Nanobody design against a Roseivirga bleomycin resistance protein

The site on this bleomycin resistance protein from Roseivirga posed a problem of mixed chemistry. Its strands presented aromatic and aliphatic side chains among polar ones, and the nearby loops carried both acidic and basic groups. A binder had to cover the hydrophobic surface without leaving buried polar atoms short of partners.

Target sequence: MTNAKTFSHCSPIFPVPDVQETIDWYVANLGFQVDFKWEEPATYAVMSRDEIKIHFSQRDDDFTPSAVHTALYIFTYDVDNVFEEFKAKGIVTKGPETYDYGMRDFDLTDLNGFRLTFGQSVNH

Starting nanobody (VHH) sequence: QVQLQESGGGLVQAGGSLRLSCAASGIEGIVLLMAWYRQTPGKQRERIAIIFIAGNTFYVDSVKGRFTISRDDAKNTMYLQMNSLIPEDTAVYYCNLVTDDDDDFSEFWGRGTQVTVSS

The predicted pose of the binder on its target:
């Protein structure tokens, strides 16, 4: 049996005002690990948790991402446990809600203003 | 085999301009960043300009407004336009790039090109 898949994975790239500060925050609060970093203090980083990989690059301008739009949606196997982990870190305030489209999710805003949403399918 | 070929260095009068080029060949993987560093004798190498895969750039304060980094992705070539040069810009300038080949991260450096700014 032949599988004709041609896309394998993706790695979003977030330009940020301070890469080293972003590394520290993601390690401490979201449990990411550093897979690669360039320079000290870092100006580029590759970070991961489980199958999720994110790149960060140093930006020089005054740009703030919109907190209204989700920058990254992360599917999780257990959204309630993920929420409790982040609640213990003090980085979430509104718990997961279940919506008509069959997802239970919550969001948070990282130190740079990027909105991350974590969700689990609950109708299947 | 990755090769970095720098060009455009030389002697220039203060207030003048130079354009440095760095042509890269033999790259495997994606280029996460390309950068220019410079070094004067007795000092640590300083990253002065960097351009990242997404196209954003970052400069040290001493060159902001005078130097511009750019790239031509079709040619794997990076440029540094250097305007309003001052004697303090005298240094060996190094081309650098970093690659990611499916989590196999590598760094490469050019041999350097001398820039001398006379008063």
């Amino acid at each position: 049996m032949t599988n004709a898949k041609t896309f394998s994975h993706c790695s979003p790239i977030f330009p940020v005002p301070d890469v080293q500060e972003t590394i520290d925050w993601y390690v401490a609060n979201l449990g990411f690990q550093v897979d690669f970093k360039w320079e000290e203090p870092a100006t580029y980083a590759v970070m991961s948790r489980d199958e999720i990989k994110i790149h960060f690059s140093q930006r020089d301008d005054d740009f703030t991402p919109s907190a209204v739009h989700t920058a990254l949606y992360i599917f999780t196997y257990d959204v309630d446990n993920v929420f409790e982990e982040f609640k213990a870190k003090g980085i979430v305030t509104k718990g997961p809600e279940t919506y008509d489209y069959g997802m239970r999710d919550f969001d948070l805003t990282d130190l740079n203003g990027f909105r991350l949403t974590f969700g689990q399918s609950v109708n299947h | 085999q990755v090769q970095l070929q720098e060009s455009g260095g030389g002697l220039v009068q203060a207030g003048g301009s130079l354009r440095l080029s760095c042509a890269a060949s033999g790259i495997e993987g994606i280029v996460l960043l390309m950068a220019w560093y410079r070094q004067t004798p007795g000092k640590q190498r300083e990253r002065i300009a960097i351009i990242f895969i997404a196209g954003n750039t970052f400069y040290v304060d001493s060159v902001k407004g005078r130097f511009t980094i750019s790239r031509d992705d079709a040619k794997n070539t990076m440029y540094l336009q250097m305007n309003s040069l001052i004697p303090e810009d005298t240094a060996v300038y190094y081309c650098n790039l970093v690659t990611d080949d499916d989590d196999d991260f590598s760094e490469f450096w050019g041999r350097g090109t001398q820039v001398t700014v006379s008063s």

Computation, not measurement, supplied every structure and every verdict on whether binding rose, fell or held steady. Residues were numbered sequentially along each chain, without an antibody numbering scheme. Each mutant was made from and compared with the best design so far, called the reference, which at first was the starting nanobody. All mutations were in the binder.

Mutant 1. Y59K, in CDR2, had a neutral predicted effect. The tyrosine had only grazed the target's D60, and the lysine formed a hydrogen bond to it through the backbone. No salt bridge appeared, so the new charge seemed to go unused. The reference was unchanged.

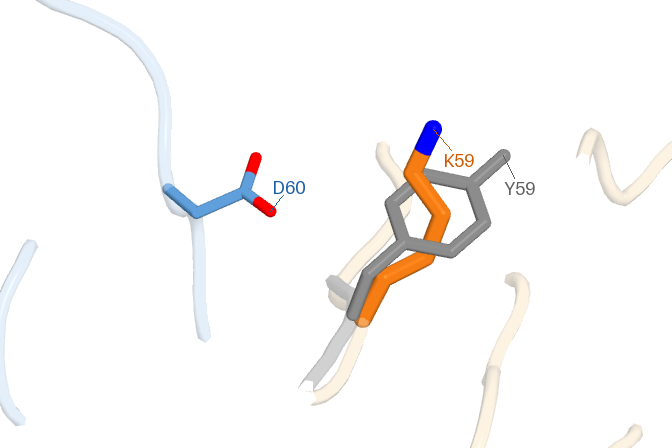
Y59K beside target D60, with the old side chain gray, the new one orange and target residues blue, as in all the close-ups. Here and below, any dashes link polar atoms that lie close in one sampled model; the text follows the consensus of the predictions, so the two can differ.

Mutant 2. Y59F gave a poorer predicted binder and was dropped. Removing the hydroxyl ended the marginal contact with target D60. Since lysine had been tolerated, this CDR2 position may have preferred a polar tip, but so small a contact change did not explain the result well.

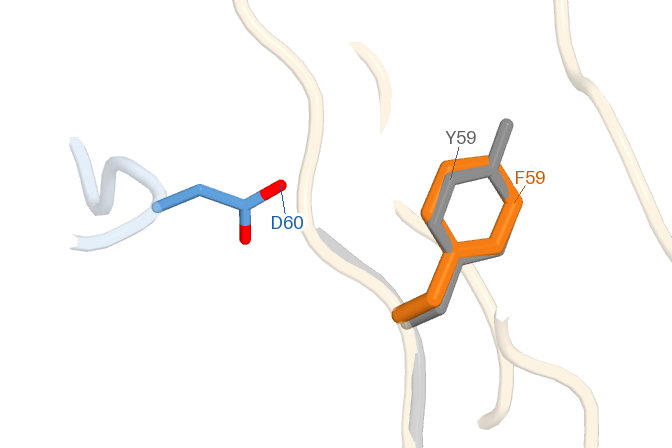
Y59F shown with target D60.

Mutant 3. L33I, in CDR1, was predicted to diminish binding. Like leucine, isoleucine lay against target W38 and Y44. Elsewhere, binder F58 reached target R59, but framework Y37 lost its hydrogen bonds to target W38 and E39, and framework R47 no longer rested on E39. Branching closer to the backbone may have shifted how the nanobody sat on the two rings. Leucine stayed.

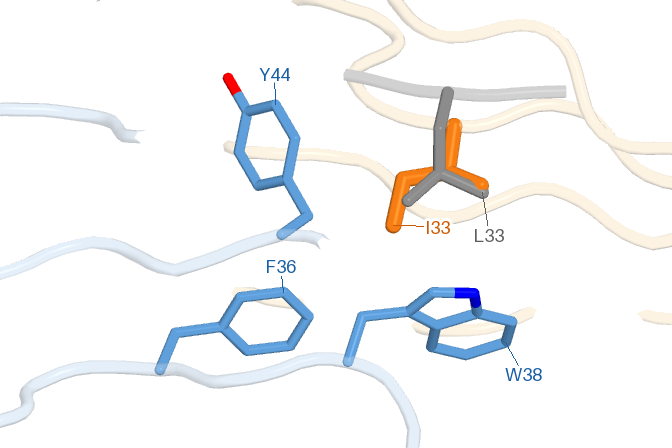
L33I with target F36, W38 and Y44.

Mutant 4. T57N in CDR2 and N96H in CDR3 together had a strongly negative predicted effect. In the reference, T57 had brushed target D60 and N96 had leaned on target W38. The mutant could not be placed reliably on the target, so its contacts offered no explanation and neither mutation could be singled out. Both were discarded.

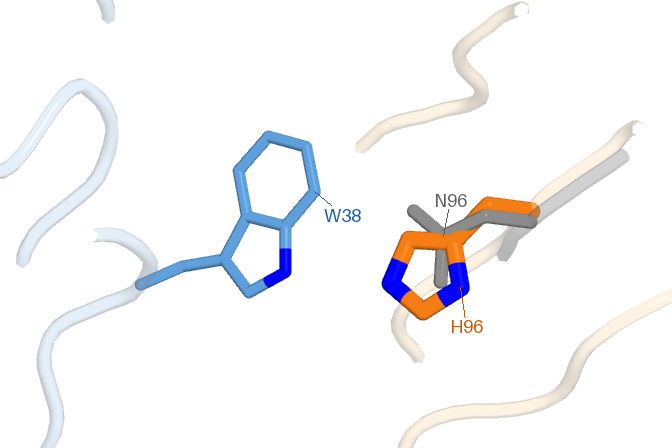
N96H next to target W38.

Mutant 5. With N96W and E107L, both in CDR3, the nanobody was expected to be a weaker binder. Both positions touched target W38 before and after. However, binder V98 lost contact with that tryptophan, Y37 lost its hydrogen bond to target E39, and R47 lost its packing there. More hydrophobic bulk around an already well-covered ring may have displaced its other partners. The pair was not kept.

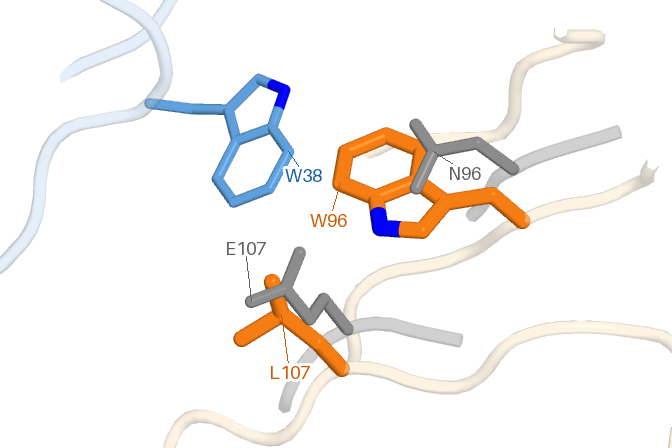
E107L and N96W around target W38.

Mutant 6. F58Q, in CDR2, left predicted binding about the same. The binder's new glutamine kept the phenylalanine's contacts with the target's Q58 and D60 and added a hydrogen bond to D60, while framework K64 lost its salt bridge to that aspartate. One polar interaction may simply have replaced another. An aromatic ring appeared unnecessary here, though the reference retained it.

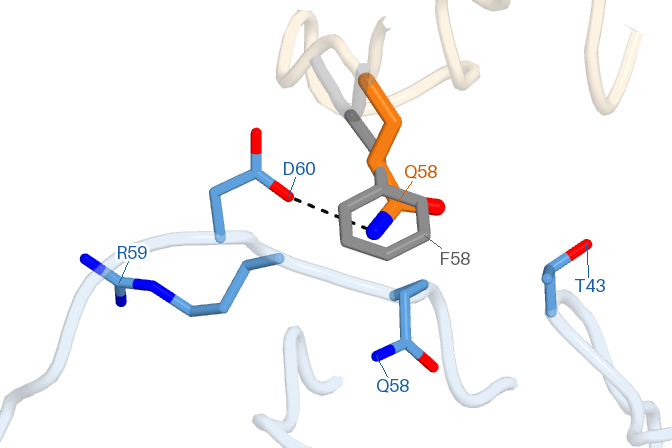
F58Q with target T43, Q58, R59 and D60.

Mutant 7. L33Y yielded a much poorer predicted binder and was set aside. Leucine had fitted against target W38 and Y44, whereas the tyrosine mutant had no dependable binding geometry. Taken with the isoleucine result, this suggested a CDR1 position sensitive to shape, with little room for a long, rigid ring.

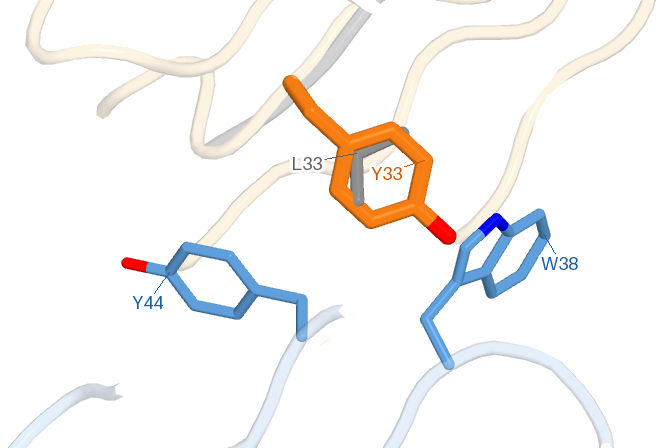
L33Y laid onto the reference's pose, with target W38 and Y44.

Mutant 8. For F52L, in CDR2, the predicted effect was strongly negative. The phenylalanine had spanned target T43, Y44, S57 and Q58, and with leucine the complex could not be modelled with confidence. A broad, flat ring was probably needed to cover this stretch, which a smaller aliphatic group could not do. F52 remained.

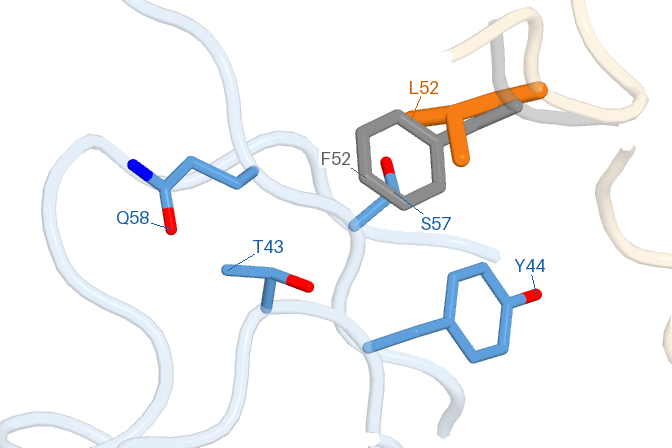
F52L with target T43, Y44, S57 and Q58.

Mutant 9. L32Q, in CDR1, was expected to make a weaker binder. Leucine had nestled against target F36 and Y44, and the glutamine mutant's placement was uncertain. An amide between these rings would plausibly have shed water without finding good hydrogen-bond partners. The reference kept its leucine.

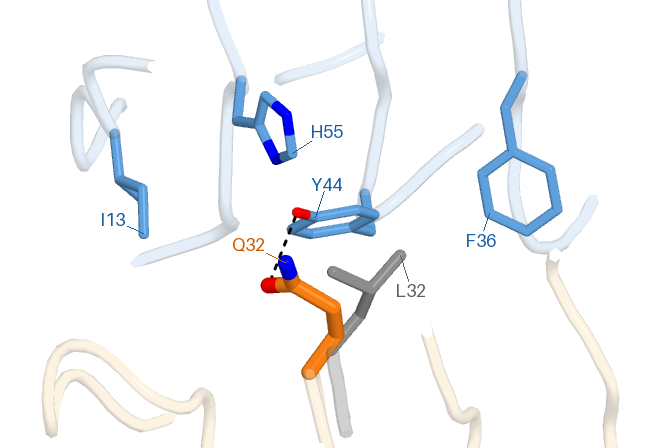
L32Q among target I13, F36, Y44 and H55.

Mutant 10. N56L, in CDR2, was predicted to diminish binding and was not adopted. Asparagine had hydrogen-bonded to the backbone of target Q58. Leucine, whose side chain cannot do so, touched target P15 and R59 instead. Framework Y37 and W109 also lost their interactions with target W38. The new nonpolar contacts apparently did not make up for these losses.

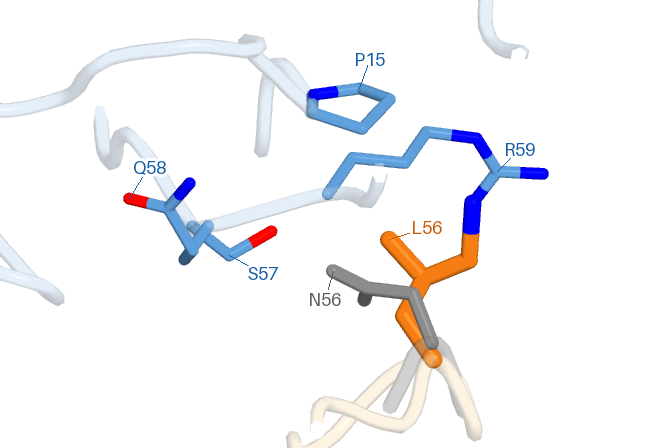
N56L with target P15, S57, Q58 and R59.

Mutant 11. A54L in CDR2 and F105Y in CDR3 together had a positive predicted effect. Alanine had made no consistent contact, but leucine reached target I13, P15 and S57, a largely hydrophobic patch suited to an aliphatic side chain. Tyrosine kept the phenylalanine's contacts with target D35, F36 and V46. Binder F58 gained contact with target R59, while three links disappeared: binder L33 to target Y44, the Y37 hydrogen bond to target W38, and R47's packing on target E39. Covering the patch was a plausible explanation, although neither mutation was tested alone. This mutant became the reference.

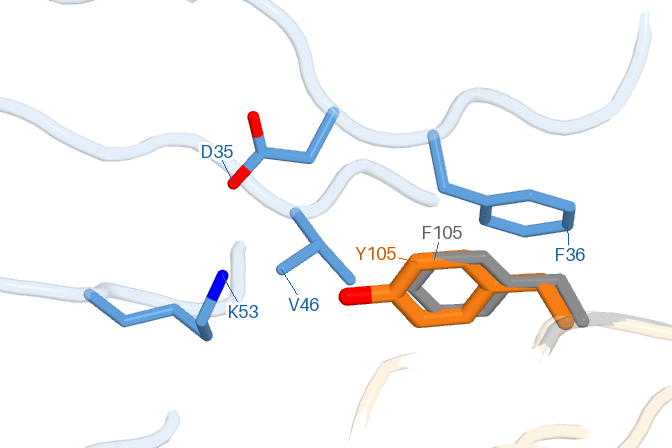
F105Y with target D35, F36, V46 and K53.

Mutant 12. N56S produced a better predicted binder. Serine preserved the hydrogen bond to the backbone of target Q58 and also lay against target R59 and D60. The neighbouring binder T57 gained a backbone hydrogen bond to D60, while Y37 lost its bond to target E39 and F52 lost contact with target Q58. A shorter polar side chain may have let CDR2 settle closer to this loop while keeping the bond that leucine had forfeited. S56 was carried forward.

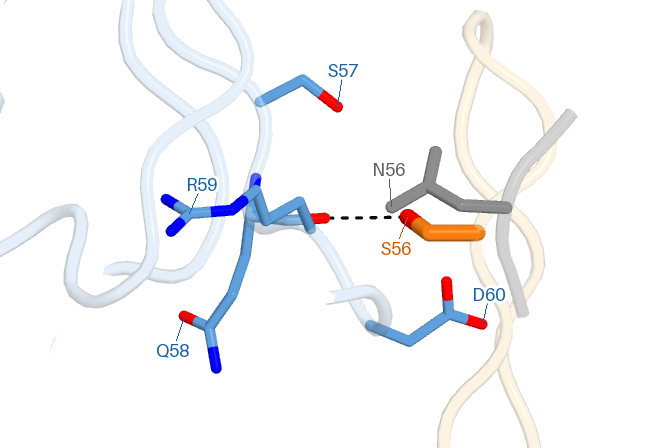
N56S with target S57, Q58, R59 and D60.

Mutant 13. F58L was predicted to boost binding and joined the reference. Phenylalanine had covered target Q58, R59 and D60, whereas leucine sat against target T43 and Q58. Binder F52 regained its contact with target Q58, and T57 added another hydrogen bond to D60. Withdrawing the ring from the charged loop may have opened room for these neighbours. Glutamine, neutral on the earlier background, had stayed on D60, so the position taken by the smaller side chain seemed to matter too.

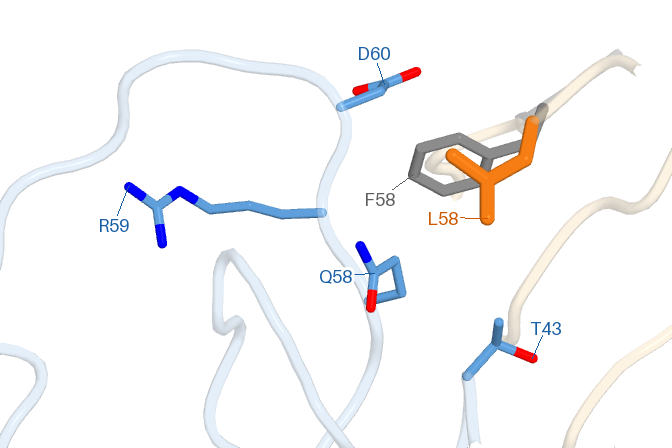
F58L with target T43, Q58, R59 and D60.

Mutant 14. I53V, in CDR2, made no appreciable difference to predicted binding. Valine touched target I13 and Y44 just as isoleucine had, suggesting that the extra carbon contributed little. The reference kept I53.

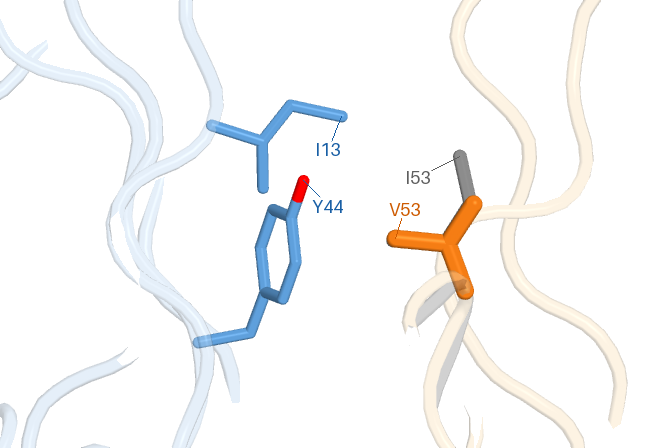
I53V with target I13 and Y44.

Mutant 15. L33W in CDR1 combined with Y105L in CDR3 was expected to give a far weaker binder. Tryptophan extended position 33's reach from target W38 to F36 and Y44, and Y37 recovered its hydrogen bond to W38. Leucine at 105 held only target F36, giving up D35 and V46. Three other hydrophobic residues lost a partner: binder L32 left target F36, I53 left Y44 and L54 left S57. Crowding at 33 would have fitted the L33Y result, but reduced coverage at 105 could also have been responsible. Neither mutation was kept.

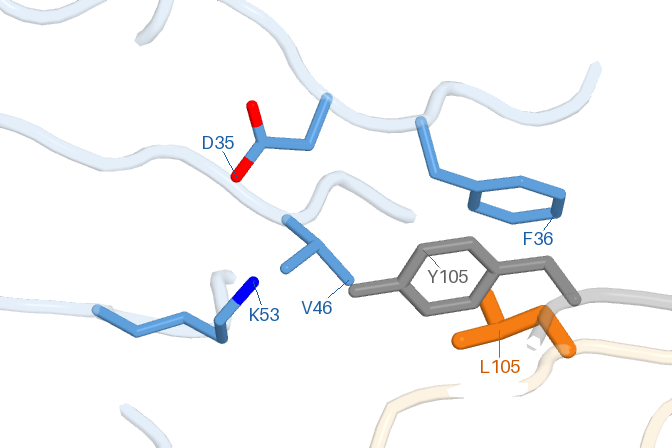
Y105L with target D35, F36, V46 and K53.

The best design overall was mutant 13, carrying A54L, N56S, F58L and F105Y. It was a far better predicted binder than the starting nanobody, and its interface was modelled with confidence.

Final sequence: QVQLQESGGGLVQAGGSLRLSCAASGIEGIVLLMAWYRQTPGKQRERIAIIFILGSTLYVDSVKGRFTISRDDAKNTMYLQMNSLIPEDTAVYYCNLVTDDDDDYSEFWGRGTQVTVSS

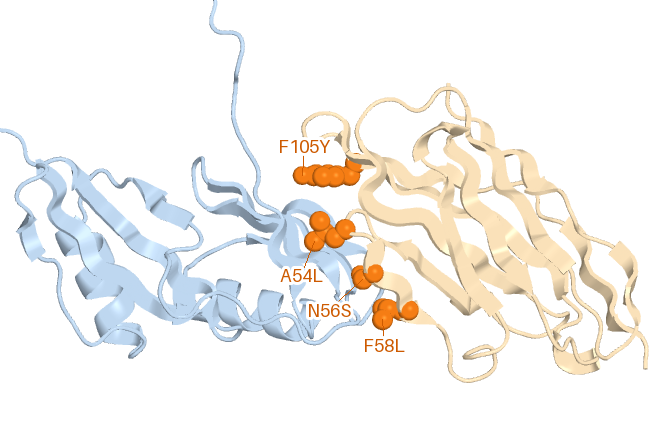
The whole final complex, with the target pale blue, the binder pale orange and the side chains that differ from the start as orange spheres.

For this target, the predictions favored well-fitted hydrophobic cover over the aromatic residues F36, W38 and Y44. In the binder, that meant leucines at 32 and 33, phenylalanine at 52 and isoleucine or valine at 53, with N96, V98 and E107 around target W38. The best design also placed L54 on target I13 and P15 and an aromatic residue at 105 over target D35, F36 and V46, though the contributions of these two were never separated.

Along target Q58 to D60, the predictions favored a small hydrogen-bonding residue at binder position 56 and leucine at 58, with T57 bonding to D60. Salt bridges from binder R47 to target E39 and binder D103 to target K53, and a hydrogen bond from binder D102 to target H9, completed the modelled interface but were not tested by mutation. The changes to avoid, by prediction, were a polar amide at 32, isoleucine or a large ring at 33, a smaller aliphatic residue at 52, leucine at 56, phenylalanine at 59, and added hydrophobic bulk at 96 and 107 together.